# Reading a nanobody interface, one side chain at a time

The target was a DUF4878 domain-containing protein from an unclassified Campylobacter, possibly just one domain of it, and the binder was a 114-residue nanobody.

Target sequence: MKKLLSFATLAIMFVACGSDTPDVVVKKCYNAFFEGDAKQFAKCFYFQSEDERREYTKRLTEDLSYIKTKIVEKGGIKSIETNILDISESKAKVSSVITHNNGRTENHKMNLTKINNTWYMDEKF

Starting nanobody: QVQLVETGGGLVQPGGSLRLSCTASGFTFSSLLLTWYRQAPGKQRELVAVITTFISSINYTDSVRGRFTISRDNTKNMVYLQMNSLKPEDTAVYYCNVGSSDSWGQGTQVTVSS

Computed backbone of the complex, before any changes:
């Protein structure tokens, strides 16, 4: 309810089929990361070409495999809460609170840019 | 090709502190993780600390936990390793790395000796 209310004047009026809002994009990106889904995580970023996306996805696959074998978080993720802090026609800022199953929390802020009616995270990782 | 430069090593007495820095230069490199390794004479390179770039997930090898702190500054393409309460067994050449890359810098020598 709170997320919908903070979002209501900008998002509820219009939901295009297949077009996610910035906070939904960020949540999907965290889910893809924790699930180790390199293909879905790569969709969080804008690429000039499919060749660039393919190369990035290959590197992501290696990195996610390494993270799972060397940086294991016990119990996984309990919840991901995202909120839009600021939004314009082409730019957005989203805050995130990630709660781990062991009770730890982290807070992050992400900048996004809308390109061809799709929101992408500004910084590639 | 990513070029890695480690700095900040030196000679220090037991109980002392050092701060290592790692600069990635050349082509901008995207990676989900940044790491510090070390290699003592006659030993294989071992993981010391790791931080992910998407979340604040940090892990340390047991022998340095509580004494070393990894951090990063994405705006400067910098990775740091703050080493406190140094012990003789921390003596090694320290290397940073990005992702699972096989590219290595020259490293920086840390020597902990009375």
């Amino acid at each position: 309810m709170k997320k919908l209310l903070s979002f209501a004047t900008l998002a509820i009026m219009f939901v295009a089929c297949g077009s996610d809002t910035p906070d939904v994009v960020v949540k999907k990106c965290y889910n893809a990361f924790f699930e180790g889904d390199a293909k879905q995580f790569a969709k969080c970023f804008y690429f000039q070409s499919e060749d660039e996306r393919r190369e990035y996805t290959k590197r992501l696959t290696e990195d996610l495999s390494y993270i799972k074998t060397k940086i294991v978080e016990k119990g996984g993720i309990k919840s991901i809460e995202t909120n839009i802090l600021d939004i314009s026609e082409s730019k957005a800022k989203v805050s995130s609170v990630i709660t781990h199953n062991n009770g730890r929390t982290e807070n992050h802020k992400m900048n996004l840019t809308k390109i061809n009616n799709t929101w992408y995270m500004d910084e590639k990782f | 090709q990513v070029q890695l430069v480690e700095t900040g090593g030196g000679l220090v007495q037991p109980g002392g502190s050092l701060r290592l820095s790692c600069t990635a230069s050349g082509f901008t490199f995207s990676s989900l993780l940044l790491t510090w390794y070390r290699q003592a004479p006659g030993k294989q390179r071992e993981l010391v600390a790791v931080i992910t770039t998407f979340i604040s997930s940090i892990n340390y090898t047991d022998s340095v936990r509580g004494r070393f702190t990894i951090s990063r500054d994405n705006t400067k393409n910098m990775v740091y390793l703050q080493m406190n309460s140094l012990k003789p067994e921390d003596t090694a050449v320290y290397y940073c790395n990005v992702g699972s890359s096989d590219s290595w810098g020259q490293g920086t020598q840390v020597t902990v000796s009375s």

Positions are numbered sequentially along each chain, without an antibody numbering scheme. Every structure and every effect on binding here came from a computational prediction, not a measurement.

The starting design sat against a largely helical face of the target. In CDR1, L32 touched the target's F33, F41, L60, D63, L64, I67 and F125, while L33 lay against D63, Y66 and I67. In CDR2, F54 nestled among the target's C29, Y30, F33, F41, M110, M121 and F125, with I55 alongside. Hydrogen bonds reached the target's D63, K70, E106 and E123.

Each variant was built from the best design so far, the incumbent, and compared with it.

## 1. Position 99

Swapping G to R at position 99, in CDR3, was expected to hurt binding. Glycine had only grazed the target's D63. Arginine formed a salt bridge with it and hydrogen bonds with R59, but the pose shifted, and the binder's L32 lost the target's F33 and F41. The new polar contacts apparently did not repay the lost hydrophobic packing.

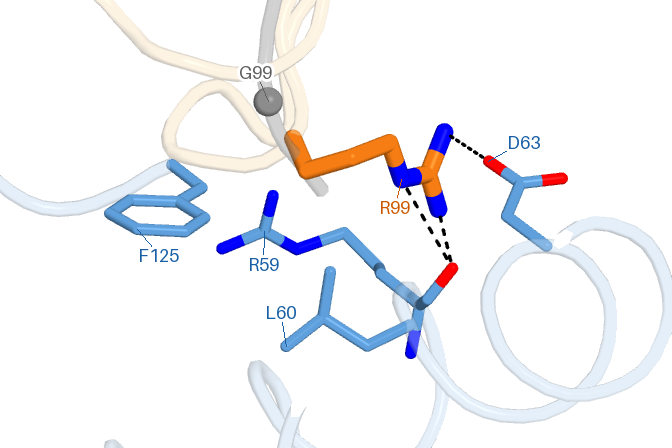
G to R at position 99 near target R59, D63 and F125, with the old binder laid onto the new pose (old side chain gray, new orange, target residues blue). The close-ups each come from a single predicted structure, whose polar contacts are dashed; the discussion ignores those that don't recur across predictions.

## 2. Positions 54 and 99

This variant combined F to Y at position 54 with G to R at position 99, and its predicted affinity was lower. No reliable pose emerged. Tyrosine's hydroxyl may have suited phenylalanine's hydrophobic pocket poorly, but the arginine was already unfavorable alone, so the blame could not be assigned.

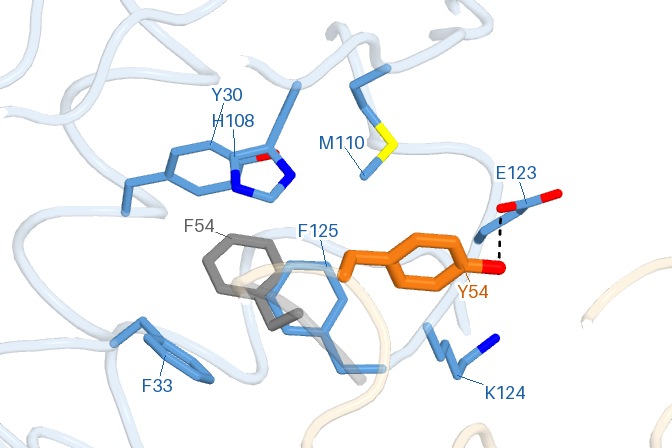
F to Y at position 54, with target Y30, F33, M110 and F125.

## 3. Position 56

With S to N at position 56, in CDR2, the nanobody was expected to be a stronger binder. Serine's backbone had hydrogen-bonded to the target's E106, whereas asparagine made no lasting contact. Elsewhere, the binder's S100 came to rest on the target's Y66. The local contacts did not explain the gain, but this variant became the incumbent.

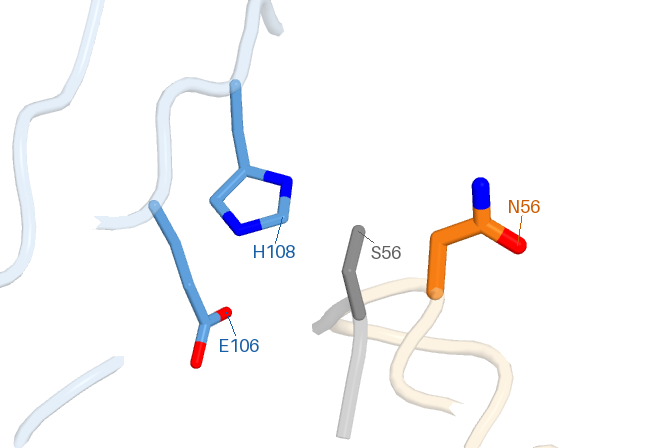
S to N at position 56, beside target E106 and H108.

## 4. Position 33

Changing L to D at position 33, in CDR1, made predicted affinity far lower. Leucine had lain against the target's D63, Y66 and I67, and with aspartate the complex could not be placed confidently. The swap probably both removed hydrophobic cover and set a negative charge beside the target's own aspartate.

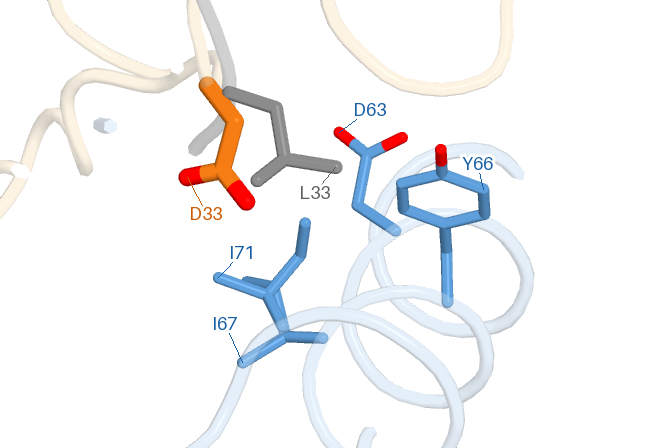
L to D at position 33, laid onto the earlier pose, with target D63, Y66, I67 and I71.

## 5. Position 54

The variant with F to L at position 54 was inferior by the score. Leucine still touched the target's Y30, F33, F41 and F125, but no longer reached C29, M110 or M121. Being hydrophobic seemed insufficient here: the pocket appeared to need the larger ring to fill it.

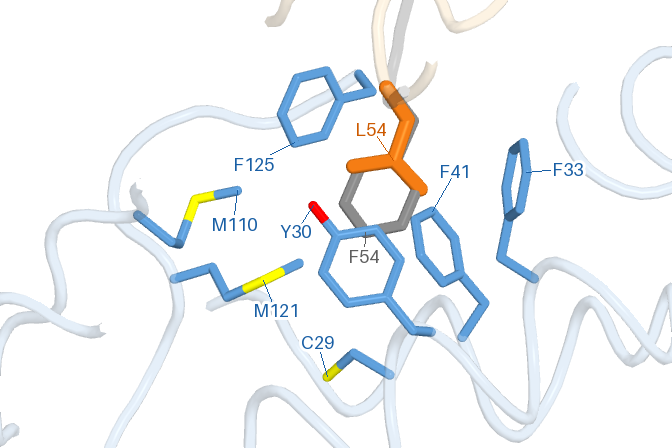
F to L at position 54, among target Y30, F33, F41, M110 and M121.

## 6. Position 55

Swapping I to N at position 55, in CDR2, left predicted affinity about the same. Asparagine kept isoleucine's contact with the target's F33 and added a hydrogen bond to E106. This site evidently had room for a polar group, but with no gain, the incumbent stayed.

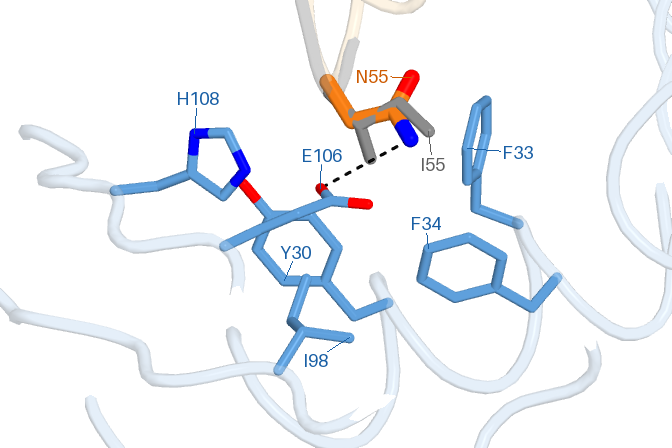
I to N at position 55, near target F33, F34 and E106.

## 7. Position 54

The swap of F to R at position 54 was expected to weaken binding. Arginine lay outside the pocket, against the target's F45 and E123. The pose moved, and the binder's L32 lost the target's F33, F41 and I67. Burying a charge among nonpolar side chains is costly, which plausibly drove the rearrangement.

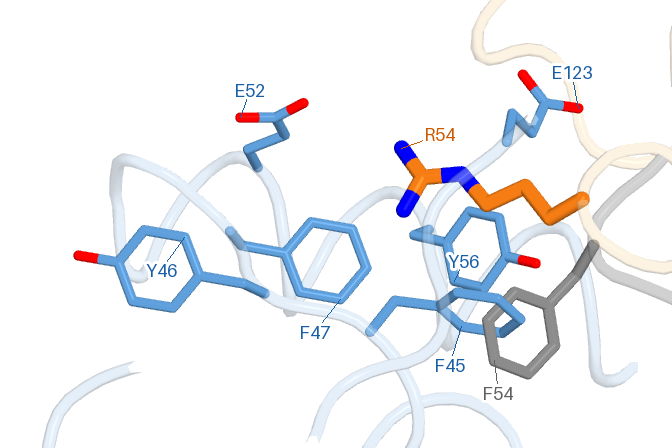
F to R at position 54 near target F45 and E123, with the old binder laid onto the new pose.

## 8. Position 54

With F to E at position 54, the design was expected to be a far weaker binder. The ring's packing gave way to no dependable pose at all. A carboxylate gives up favorable hydration on burial, and these aromatic and sulfur-containing walls presumably offered little in return.

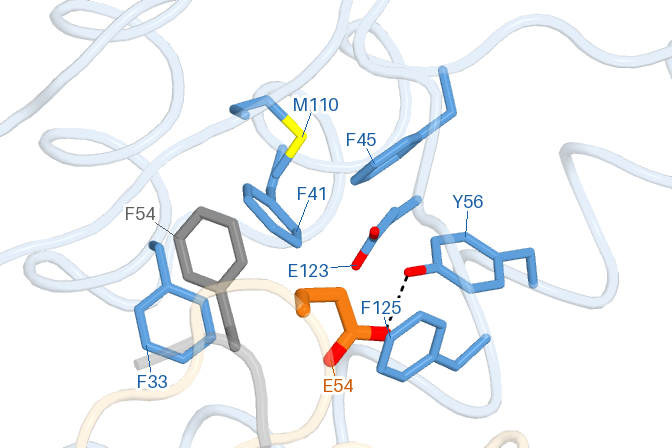
F to E at position 54, with target F33, F41, M110 and F125.

## 9. Positions 30 and 100

Together, S to G at position 30 and S to K at position 100 were expected to help. In CDR1, serine had touched the target's F125, while glycine's backbone hydrogen-bonded to R59. The binder's neighboring F29 gained contacts with the target's F47, Y56 and K124. In CDR3, lysine kept the backbone bond to the target's D63 and the packing on Y66, but lost serine's side-chain bond to D63.

Glycine may have freed the loop to settle, and lysine may have suited the acidic surroundings. Neither was tested alone, and both passed into the new incumbent.

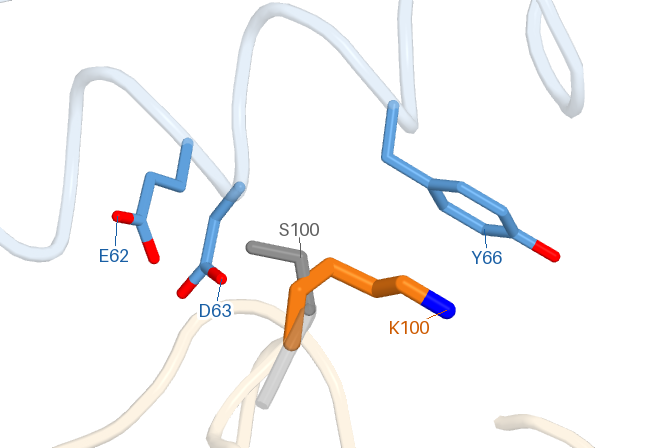
S to K at position 100, against target E62, D63 and Y66.

## 10. Position 54

Predicted affinity was far lower after swapping F to Q at position 54. Of the pocket residues, glutamine touched only the target's F41. The pose shifted, and the binder's F29 lost the target's F47, Y56 and K124. Even an uncharged polar group seemed unable to replace the ring.

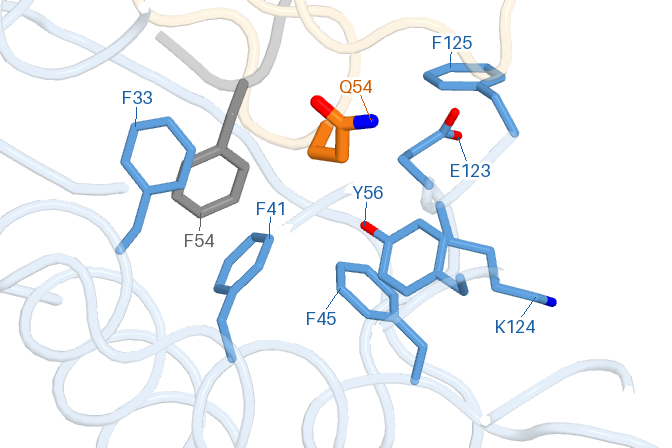
F to Q at position 54, with target F33, F41 and F125.

## 11. Positions 29 and 57

Pairing F to Q at position 29 with S to Y at position 57 gave a variant inferior by the score. Glutamine kept the target's Y56 and reached F125 and R59, but gave up F47 and K124. Tyrosine leaned on the target's K70, where serine had only brushed I71. The binder's framework residue R72 also lost a salt bridge to the target's E123. Lost aromatic packing was a plausible cause, though the swaps were not separated.

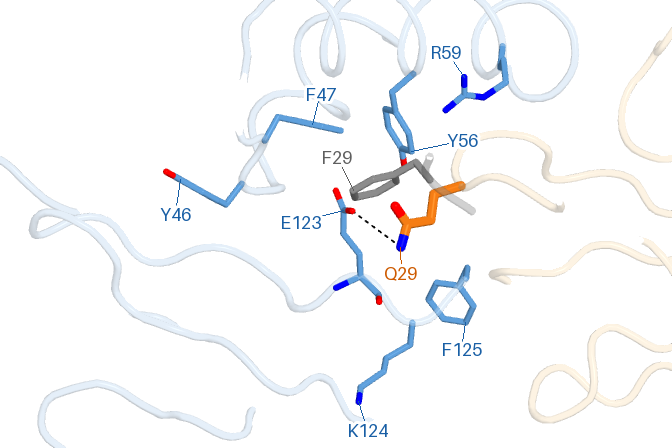
F to Q at position 29, near target F47, Y56, R59 and K124.

## 12. Position 32

Changing L to N at position 32 was expected to hurt. Leucine had spanned the target's aromatic cluster and the helix bearing L60 and I67. In a shifted pose, asparagine touched just F41 and F45, and the binder's F29 lost its packing too. An amide was probably too polar for this enclosed site.

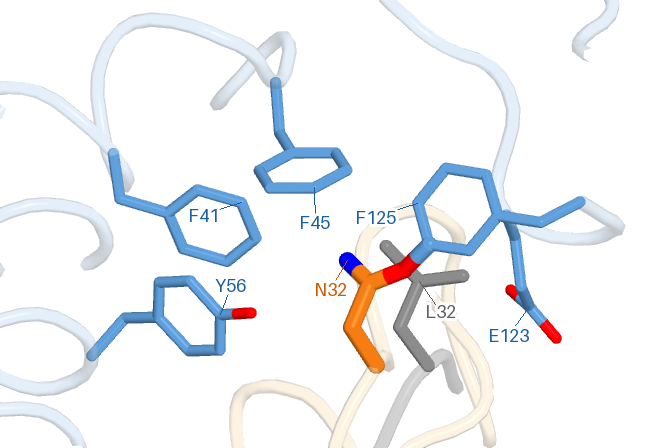
L to N at position 32 near target F41 and F45, with the old binder laid onto the new pose.

## 13. Position 53

Predicted affinity fell with T to S at position 53, in CDR2. Threonine had scarcely met the target's F125, and serine rested against it, but the salt bridge from the binder's R72 to the target's E123 disappeared. Threonine's methyl group may have helped shape the loop, although the contacts did not establish this.

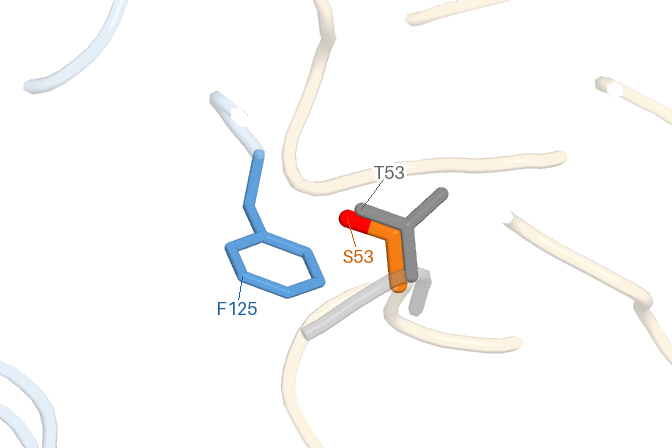
T to S at position 53, beside target F125.

## 14. Position 32

The variant with L to M at position 32 was probably a weaker binder, by prediction. It adopted a different pose, with methionine against the target's Y30, F41, F45, M110 and M121, several of which had surrounded the binder's F54. The longer side chain may have fitted leucine's site poorly despite being hydrophobic.

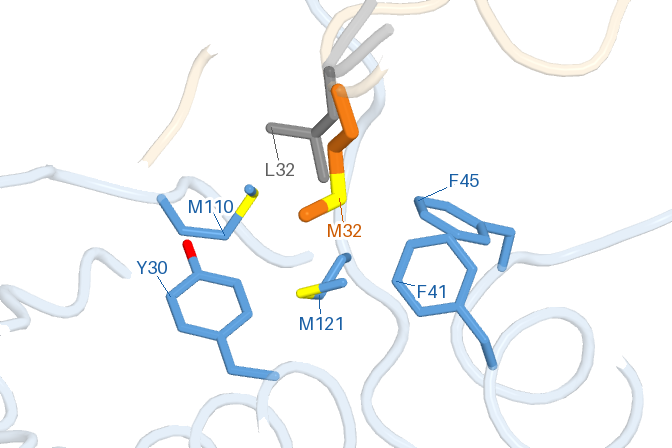
L to M at position 32 among target Y30, F41, M110 and M121, with the old binder laid onto the new pose.

## 15. Position 32

Swapping L to V at position 32 raised predicted affinity. Valine retained the target's F33, F41, L60, D63, I67 and F125, giving up only L64. Set beside asparagine and methionine, this suggested a site suited to something both nonpolar and compact. The valine variant took over as incumbent.

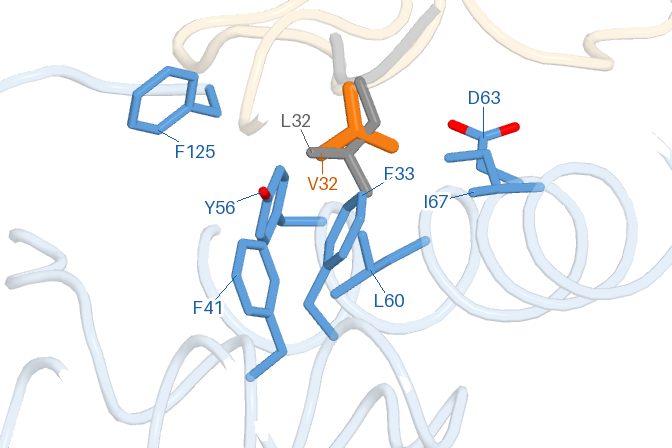
L to V at position 32, among target F33, F41, L60, I67 and F125.

## 16. Position 57

The swap of S to N at position 57, in CDR2, was expected to hurt greatly. Asparagine pressed on the target's I71, which serine had hardly reached, and several nearby contacts appeared, while the binder's R72 lost its salt bridge to the target's E123. These modest changes did not account for so large a drop.

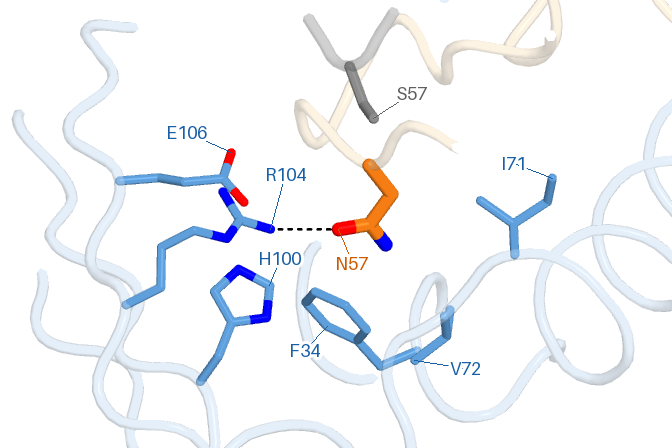
S to N at position 57, near target F34, I71 and E106.

## 17. Position 100

With K to F at position 100, the design was inferior by the score. Phenylalanine kept the backbone bond to the target's D63 and packed against E62, D63 and Y66, while the binder's F29 lost the target's F45 and K124. Removing a positive charge beside two acidic residues may have mattered, even though lysine had formed no salt bridge.

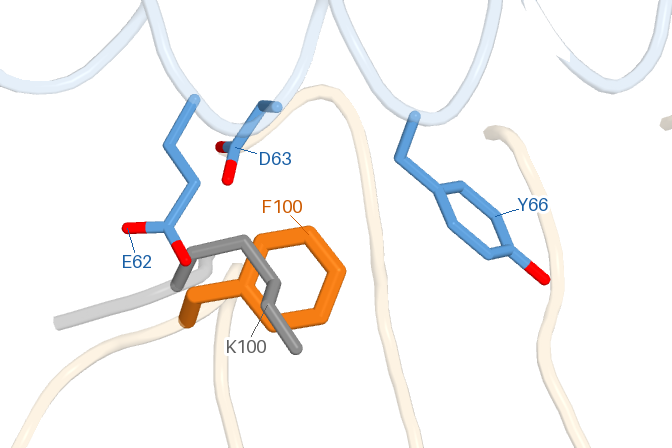
K to F at position 100, against target E62, D63 and Y66.

## 18. Position 31

Changing S to V at position 31, in CDR1, was expected to give a weaker binder. Serine had sat lightly by the target's R59, D63 and F125. Valine packed against F125, but the binder's V32 and F54 both lost that residue, and G30 lost its bond to the target's R59. The added bulk seemed to win one contact at its neighbors' expense.

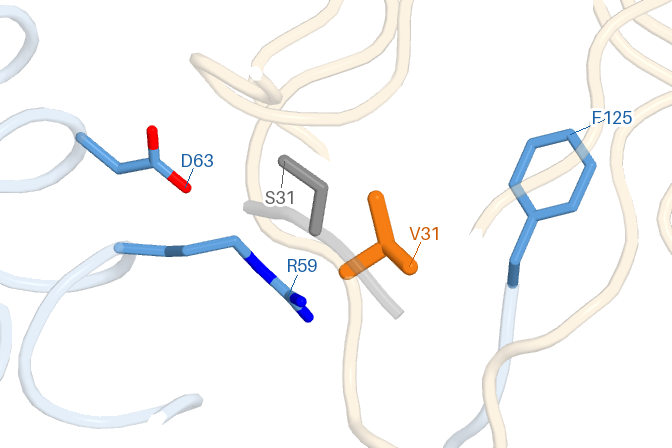
S to V at position 31, near target R59, D63 and F125.

## 19. Position 29

Predicted affinity was lower with F to P at position 29. Proline kept the target's F47 and Y56 but lost F45, K124 and F125, and the backbone bonds from binder positions 29 and 30 to the target's R59 both vanished. Proline's short reach and constrained backbone could explain these losses, and the incumbent remained.

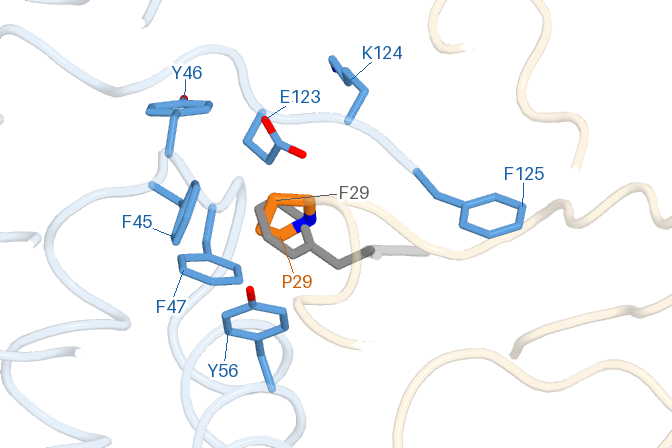
F to P at position 29, with target F45, F47, Y56, K124 and F125.

## What this target wants from a binder

The best design carried four swaps: S to G at position 30, L to V at position 32, S to N at position 56 and S to K at position 100. It was far superior to the start by the score, with a confidently modelled interface.

Final nanobody: QVQLVETGGGLVQPGGSLRLSCTASGFTFGSVLLTWYRQAPGKQRELVAVITTFINSINYTDSVRGRFTISRDNTKNMVYLQMNSLKPEDTAVYYCNVGKSDSWGQGTQVTVSS

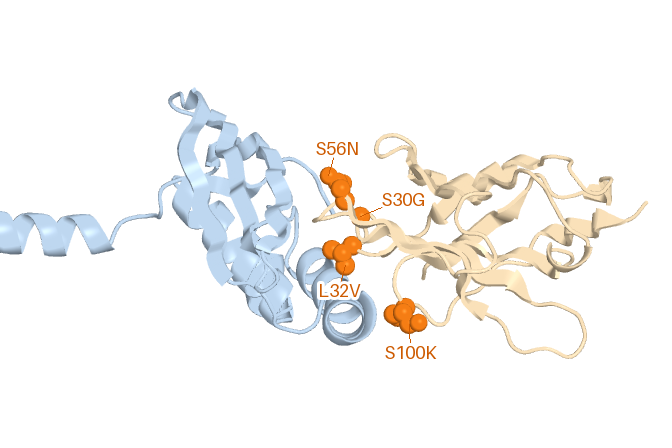
The whole final complex, with the target pale blue, the binder pale orange and the side chains that differ from the start as orange spheres.

The predictions favored a closely fitted hydrophobic core. Binder position 54 did best as phenylalanine, filling the pocket around the target's Y30, F33, F41, M110, M121 and F125. Position 32 favored compact valine, position 33 leucine against the target's Y66 and I67, and position 29 an aromatic ring near the target's F47 and Y56.

Around that core, they favored small residues at binder positions 30 and 31, with backbone bonds to the target's R59, and lysine at 100 near the target's E62 and D63, though G30 and K100 were introduced only as a pair. They also preferred N56, T53 and S57 in the binder, for less clear reasons, while position 55 tolerated asparagine.

The changes to avoid, by these predictions, were polar or charged groups in the core, a smaller side chain at 54, proline at 29 and added bulk at 31 or 99. New contacts alone were a poor guide, since they often came at the cost of the packing that held the pose.